# A minibinder against a fluoroacetyl-CoA thioesterase-like domain

Our starting design is a 93-residue minibinder that lays one strand and one helix against a fluoroacetyl-CoA-specific thioesterase-like domain-containing protein.

The target: MSLEIGTKATIDYKVLNKDLAANLQISKDDAFPEVFATARMVALMECSAAKMMLPLLKDGELSVGVEVNIKHLAPTLEGDTAISTATFVGMEGKLFKFEIEVVDSGGVIGNGTHTRAIVSNERLMNGAKKRVEK

The starting binder: SIEDEVLEEVAFDAGGVRITISIAIRRDLDDGDEDDLELVFAVSVPPADPDDTDEPTTRVEQVVPANAPPAEQRRLLRRALAQADAFVRVALQ

The predicted pose of the binder on its target:
């Protein structure tokens, strides 16, 4: 099975407390607003593309993100719904290319491009371990 | 503007998941060319409990243009049905 150019996958996601930038601190003195975090919007965007790819995966395979190139254009409060729509736009070699738009109740909040690859989970995990072994 | 007119919609519950399959006619109301109609085949998996904040709604759609040759329309429809079946199987896991 392959994807047709123009196929769309949409995820309606309610923004939770865990998704707020204020709760994604790396350093204890980081101070971010109580709005939908860009990192969580990117996760949602990846999930909409990955959802479209699920039927393509063989046993032991997963899709992984390779490139994310996006803009976050408007803030979204906790409790609002962020709707991510990924559109498949073609292949670059073995990579699947997507254009993704995210909207909330007020309109467009982000958009951009994303590429994903199909990988063997076992080979990916073994390679990650080998990278740090001496 | 883009307008979808739903022709048929079937919803069923399986394993606590409500699945909706729909067929619609899509029109671009700002385009004066009525020959640009599209048939939209979609599968939706909304949350079984609409208050469950950890269960997102997912929709996948494919389009079959009305002005495509009949053989191409049949090919696209067969692929849309195969993808819907595959997506439903994944959603029920």
């Amino acid at each position: 099975m392959s994807l047709e150019i123009g196929t769309k996958a949409t995820i309606d996601y309610k923004v939770l407390n865990k998704d707020l930038a204020a709760n994604l601190q790396i350093s204890k003195d980081d101070a971010f607003p109580e709005v939908f975090a860009t990192a969580r919007m990117v996760a949602l965007m990846e999930c909409s593309a990955a959802k479209m790819m699920l039927p393509l995966l063989k046993d032991g395979e997963l899709s992984v993100g390779v490139e994310v190139n996006i803009k976050h254009l408007a803030p979204t409060l906790e409790g609002d719904t962020a709707i991510s729509t990924a559109t498949f736009v073609g292949m670059e070699g073995k990579l699947f290319k997507f254009e993704i738009e995210v909207v909330d109740s007020g309109g467009v909040i982000g958009n951009g491009t994303h590429t994903r690859a199909i990988v063997s989970n076992e080979r990916l995990m073994n390679g990650a371990k080998k990278r740090v072994e001496k | 503007s883009i307008e979808d007119e739903v022709l048929e919609e079937v919803a069923f519950d399986a394993g606590g998941v409500r699945i909706t399959i729909s067929i619609a006619i899509r029109r671009d109301l700002d385009d004066g060319d009525e020959d640009d109609l599209e048939l939209v085949f979609a599968v939706s998996v909304p949350p079984a409990d609409p208050d469950d904040t950890d269960e997102p709604t997912t929709r996948v759609e494919q389009v079959v243009p009305a002005n495509a040759p009949p053989a191409e329309q049949r090919r696209l429809l067969r692929r849309a049905l195969a993808q819907a079946d595959a997506f439903v199987r994944v959603a029920l896991q």

The binder's fourth strand pairs with a target strand, backbone to backbone: Thr57 with target Asp12, Arg59 with target Thr10, and Glu61 with target Lys8. Alongside, the binder's helix runs from the target's N-terminal loop to its helical residues Lys51 to Pro55.

Every structure and binding effect here comes from computation, not measurement. Each candidate is built from and compared with the reference, the best design so far.

## The paired strand and its neighbouring helix

Is binding better after P56H/R59Y/V60K/A82S, or not? Not: it is predicted to be worse. In the reference, the binder's Pro56 rests on target Ile11 and its Val60 on target Ala9, flanking Arg59, while Ala82 grazes target Met1. The candidate cannot be placed reliably, so we can only suspect that a long, charged lysine fits badly where valine sat.

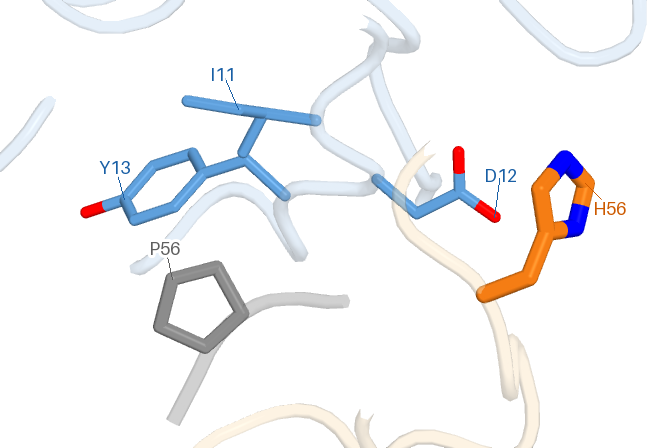
P56H, laid onto the earlier pose, near target Ile11, Asp12 and Tyr13, with the old side chain gray, the new one orange and the target blue. Only one of the repeated predictions is pictured each time, with dashes for its possible hydrogen bonds; the text counts only contacts that most of the models share.

If E61D/A82Y were made, would you expect a stronger or weaker binder? Weaker, by prediction. Glu61 lies along target Lys8, and aspartate keeps the charge but shortens the reach. Tyrosine adds considerable bulk near target Met1. Either could matter, and no dependable pose emerges to tell us.

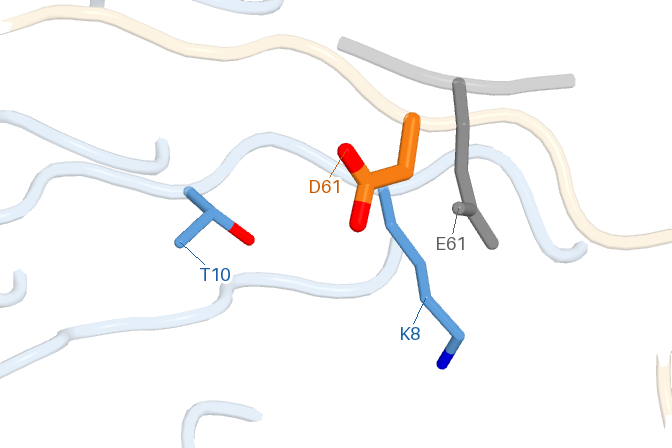
E61D beside target Lys8 and Thr10.

True or false: with R79Q/V90R, the binder no longer binds as well as the reference. True, it is predicted to bind less well. Arg79 hydrogen-bonds to target Ser2 and forms a salt bridge with target Glu4, while Val90 touches target Leu54. The mutations remove one charge and put another beside a leucine, leaving the placement uncertain.

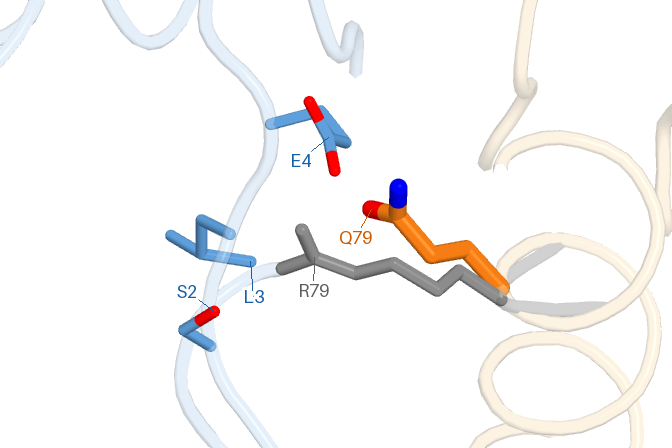
R79Q, laid onto the earlier pose, near target Ser2, Leu3 and Glu4.

Does D54E/T58S/R59Y/A86N improve binding, or not? It does not; the prediction is worse, with no clear pose. Serine lacks the methyl group of Thr58, which leans on target Lys51. Asparagine brings a polar amide to where Ala86 meets target Met1 and Pro55. Both plausibly weaken nonpolar contact, though the other mutations may contribute.

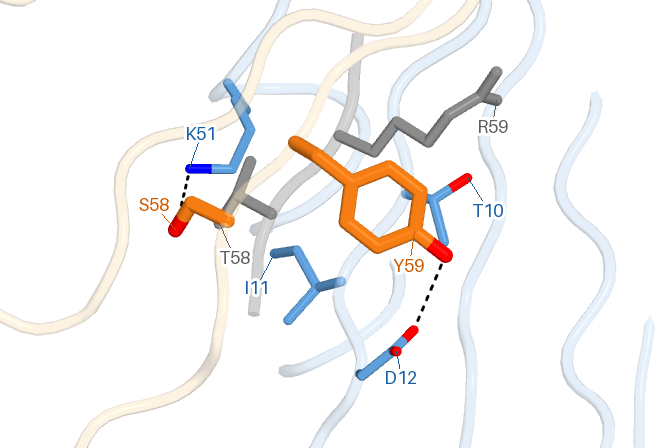
R59Y and T58S with target Thr10, Ile11, Asp12 and Lys51.

Would you call T53N/R59E a stronger or weaker binder? Weaker, as modelled. Thr53 sits against target Lys14. Arg59 bonds to target Thr10 through its backbone, which glutamate could also do. With the docking unresolved, these contacts do not explain the loss.

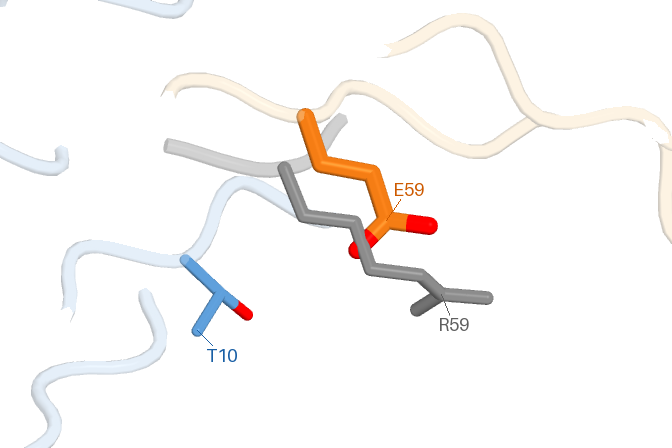
R59E opposite target Thr10.

True or false: Q62E/F87L falls short of the reference. True, its computed binding is poorer. Gln62 hydrogen-bonds to target Thr7, and Phe87 lies against target Lys51. Glutamate gives up the amide's ability to donate a hydrogen bond, and leucine offers less surface than a ring. The pose is too uncertain to separate them.

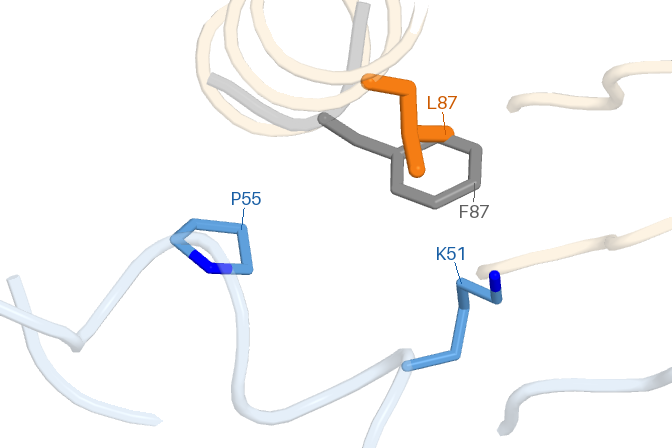
F87L, laid onto the earlier pose, near target Lys51 and Pro55.

## Around the target's N-terminus

Is binding better after E34P/R79F, or not? Better, yes, and by a large predicted margin. Position 79 trades its polar bonds to target Ser2 and Glu4 for contact with target Met1, Leu3 and Pro55, a hydrophobic patch well suited to an aromatic ring. The binder's Asp54 also gains a salt bridge to target Lys14. Pro34 makes no lasting target contact, but it could stiffen its loop, so phenylalanine is only the likelier cause. Both mutations enter the reference.

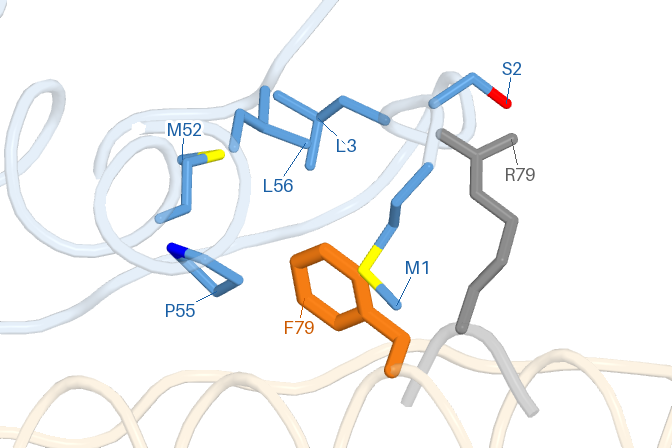
R79F, with the old binder laid onto the new pose, among target Met1, Ser2, Leu3, Met52, Pro55 and Leu56.

If D54I/R59H/F79L/A86V were made, would the binder be stronger or weaker? Much weaker, the prediction says, and without a trustworthy pose. Isoleucine cannot keep Asp54's salt bridge, and leucine shrinks the side chain on the hydrophobic patch. Valine may also crowd target Leu54 and Pro55, where Ala86 fits.

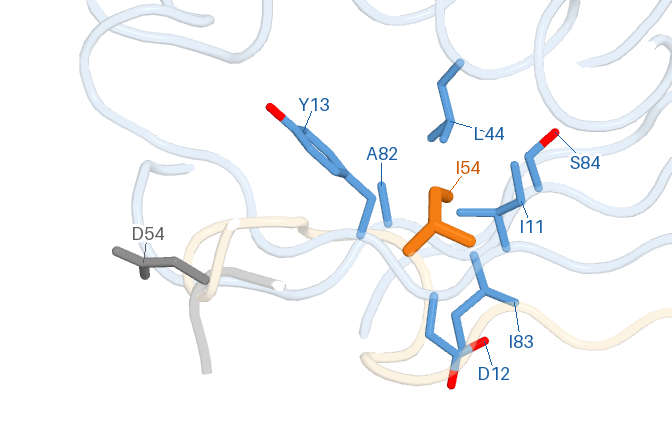
D54I, laid onto the earlier pose, with target Ile11, Asp12, Tyr13, Leu44, Ala82, Ile83 and Ser84.

True or false: with Q62K/Q83I, the binder no longer matches the reference. True, predicted binding is far worse. Lys62 spreads across target Glu4, Gly6 and Thr7 but loses glutamine's hydrogen bond to Thr7. Ile83 still touches target Pro55 but cannot bond to the backbone of target Lys51. Meanwhile, Phe79 slips off target Met1 and Pro55, which may add to the cost.

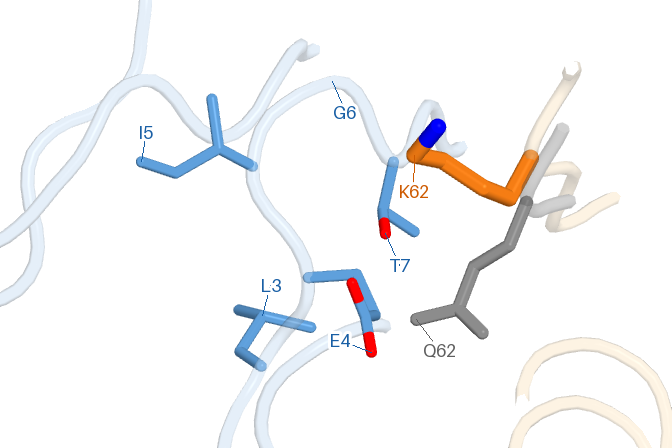
Q62K along target Leu3, Glu4, Ile5, Gly6 and Thr7.

Does P46G/Q62K/R78E/Q83I bind better, or not? Better, according to the prediction, and all four mutations are carried into the reference. The same hydrogen bonds disappear, but now Ile83 reaches target Met52 as well as Pro55, and Phe79 holds its patch. The binder's Pro56 also meets target Tyr13, and its Thr58 meets target Ile11. The reversal must come from adding P46G/R78E, although Gly46 has no steady target contact and Glu78 only brushes target Met1. Their effect is presumably indirect.

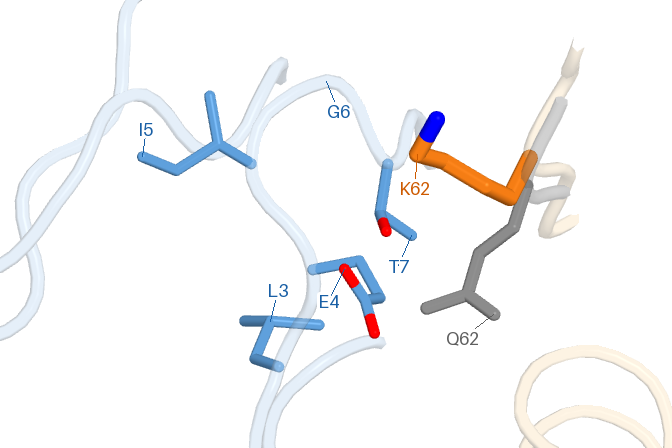
Q62K beside the target stretch from Leu3 to Thr7.

## The charged margins and the hydrophobic patch

Would R75N/F87R give a stronger or weaker binder? Far weaker, in the model. Asn75 gives up arginine's salt bridge to target Glu4. Arg87 still touches target Leu54 but brings a positive charge close to target Lys51, a likely repulsion. The binder's Asp54 loses its salt bridge too, and a new one between Lys62 and target Glu4 apparently cannot compensate.

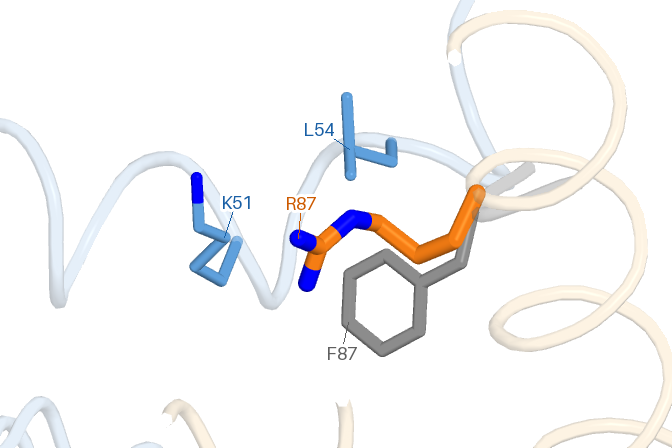
F87R next to target Lys51 and Leu54.

True or false: P56R/R59Q/K62A/L76R binds less well than the reference. True, with a large predicted drop. Arg76 gains a salt bridge to target Glu4, and Gln59 keeps the backbone bond to target Thr10. However, Arg56 loses proline's fit against target Tyr13, and Ala62 scarcely reaches target Thr7. Lost contact at both ends of the strand may outweigh the added charge pair.

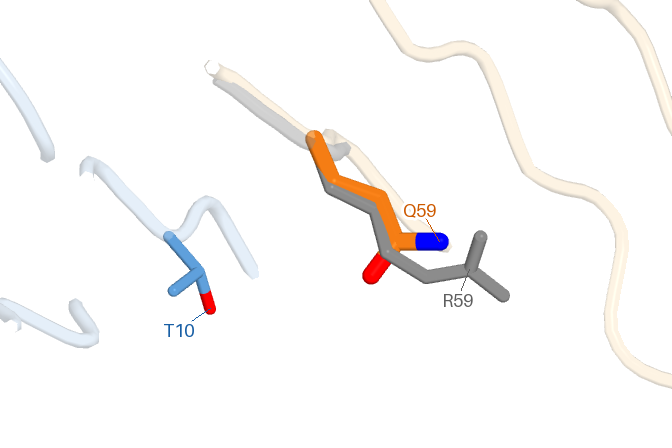
R59Q opposite target Thr10.

Is binding better after F79M/I83L, or not? Not better; it is predicted to be about unchanged, so the reference stays. Met79 leaves the hydrophobic patch for target Glu4, and Leu83 keeps target Pro55 but not Met52. Further along the helix, Ala86 picks up target Pro55 and Phe87 picks up target Lys51, perhaps making up the difference. The ring at 79 is therefore not indispensable.

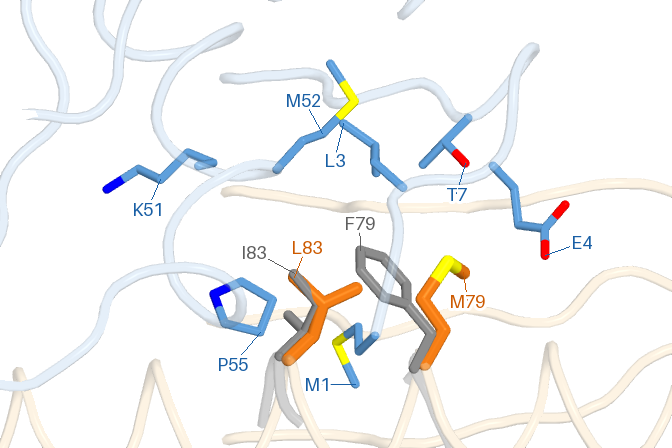
F79M and I83L among target Met1, Leu3, Glu4, Thr7, Lys51, Met52 and Pro55.

If D54Y/P56W/E78F/F79S were made, would you call the result stronger or weaker? Weaker, by calculation. Ser79 exchanges the hydrophobic patch for a hydrogen bond to target Glu4, and Tyr54 forfeits the salt bridge to target Lys14. The new rings find little to hold: Trp56 skims target Asp12 and Tyr13, while Phe78 makes no stable contact. New polar bonds from the binder's Glu55 and Lys62 seem insufficient.

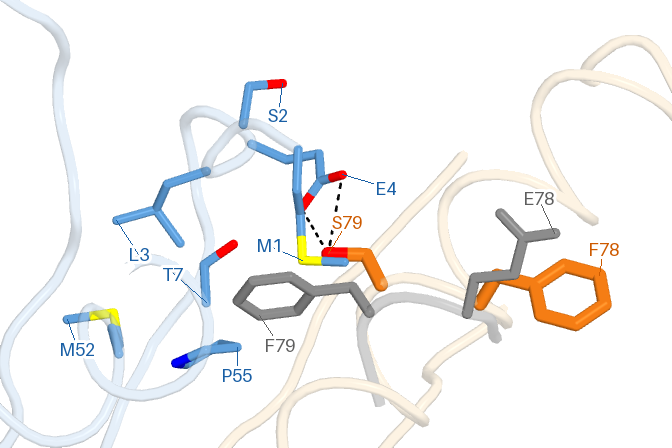
F79S and E78F near target Met1, Ser2, Leu3, Glu4, Thr7, Met52 and Pro55.

## The helix end and the strand beside it

True or false: with F87L/R89L, the binder no longer binds as well. True, it is predicted to bind far less well and has no settled pose. Phe87 covers target Leu54, while Arg89 lightly touches target Asp59. Leucine at 87 has now featured in two weaker candidates, suggesting that the ring matters, although neither isolates it.

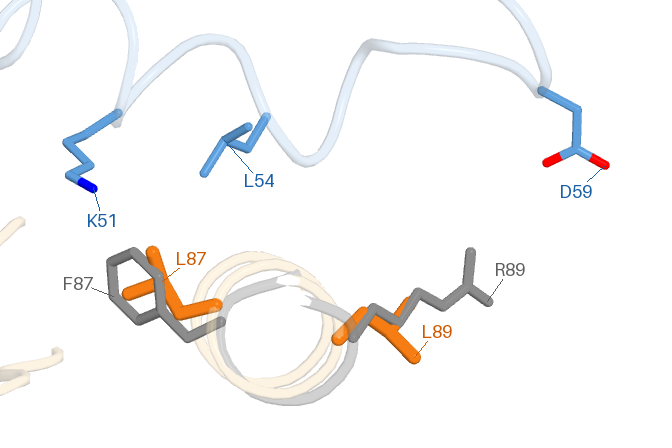
F87L and R89L with target Lys51, Leu54 and Asp59.

Is binding improved by P56R/T57N/R59Y/F87V, or not? No, the computed result is far worse, and the docking is unclear. Proline's contact with target Tyr13 and the ring on target Leu54 are both at stake. Asparagine also favors strands less than threonine does, which could loosen the pairing with target Asp12.

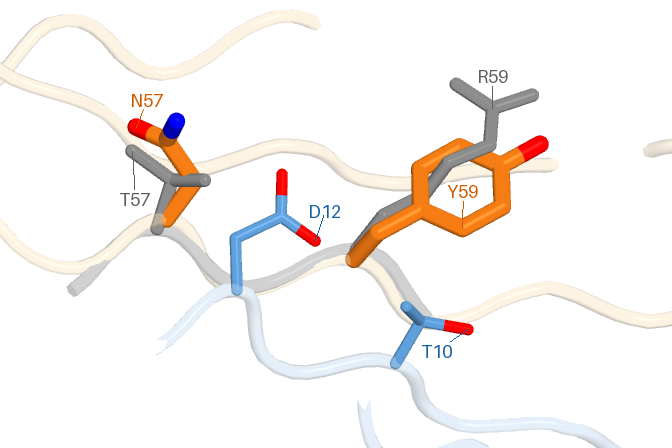
R59Y and T57N across from target Thr10 and Asp12.

Would P56D/L76I/F79I/F87H make the binder stronger or weaker? Much weaker, as predicted. Polar residues replace the binder's contacts with target Tyr13 and Leu54. Isoleucine, branched close to the backbone, may also sit less comfortably in the helix than Leu76 and Phe79. Without a reliable placement, no single cause stands out.

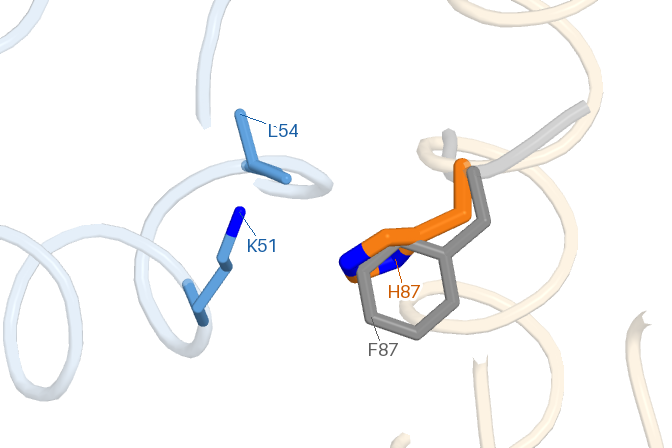
F87H, laid onto the earlier pose, near target Lys51 and Leu54.

True or false: V60W/R75Y binds less well than the reference. True, and the predicted loss is large. Tryptophan may be too big for Val60's place against target Ala9, and tyrosine cannot form Arg75's salt bridge with target Glu4. Both explanations are tentative, since no convincing pose is found.

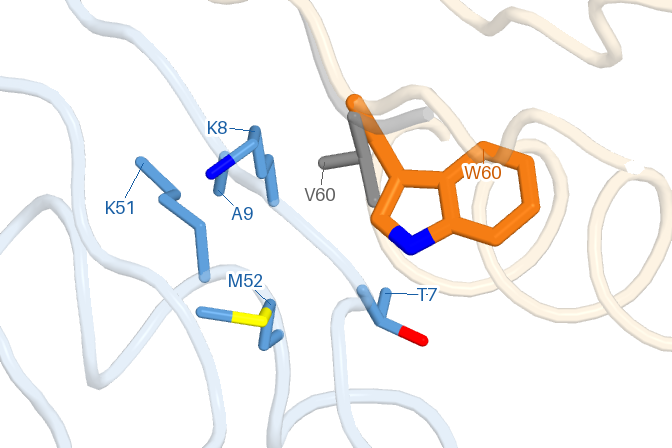
V60W among target Thr7, Lys8, Ala9, Lys51 and Met52.

## The whole interface

The best design carries E34P/P46G/Q62K/R78E/R79F/Q83I. It is predicted to bind far better than the start, with a confidently modelled interface.

Its sequence: SIEDEVLEEVAFDAGGVRITISIAIRRDLDDGDPDDLELVFAVSVGPADPDDTDEPTTRVEKVVPANAPPAEQRRLLEFALAIADAFVRVALQ

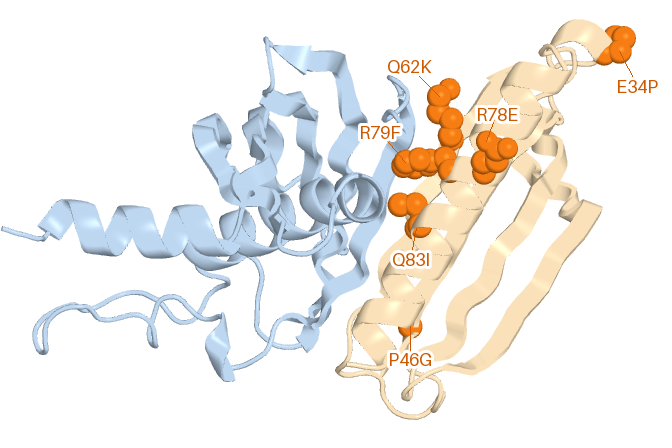
The final complex, with the target pale blue, the binder pale orange and side chains that differ from the start shown as orange spheres.

What does this target want? The predictions favor a strand that pairs through binder positions 57, 59 and 61 with target Asp12, Thr10 and Lys8. They favor compact side chains around that pairing: Pro56 on target Tyr13, Thr58 on target Ile11 and Val60 on target Ala9.

On the helix, they favor a nonpolar face. Phe79 and Ile83 cover target Met1, Leu3, Met52 and Pro55, with methionine and leucine a comparable pair. Small alanines sit at 82 and 86, and Phe87 lies on target Leu54. Charges fit at the margins, with Asp54 facing target Lys14 and Arg75 facing target Glu4. The Lys62 and Ile83 pair is favored only alongside Gly46 and Glu78.

The predictions argue against bulk at 60, positive charge near target Lys51, replacing Pro56, Arg59 or Phe87, and surrendering the marginal salt bridges. Because every candidate combines mutations, these are inferences about each position rather than isolated effects.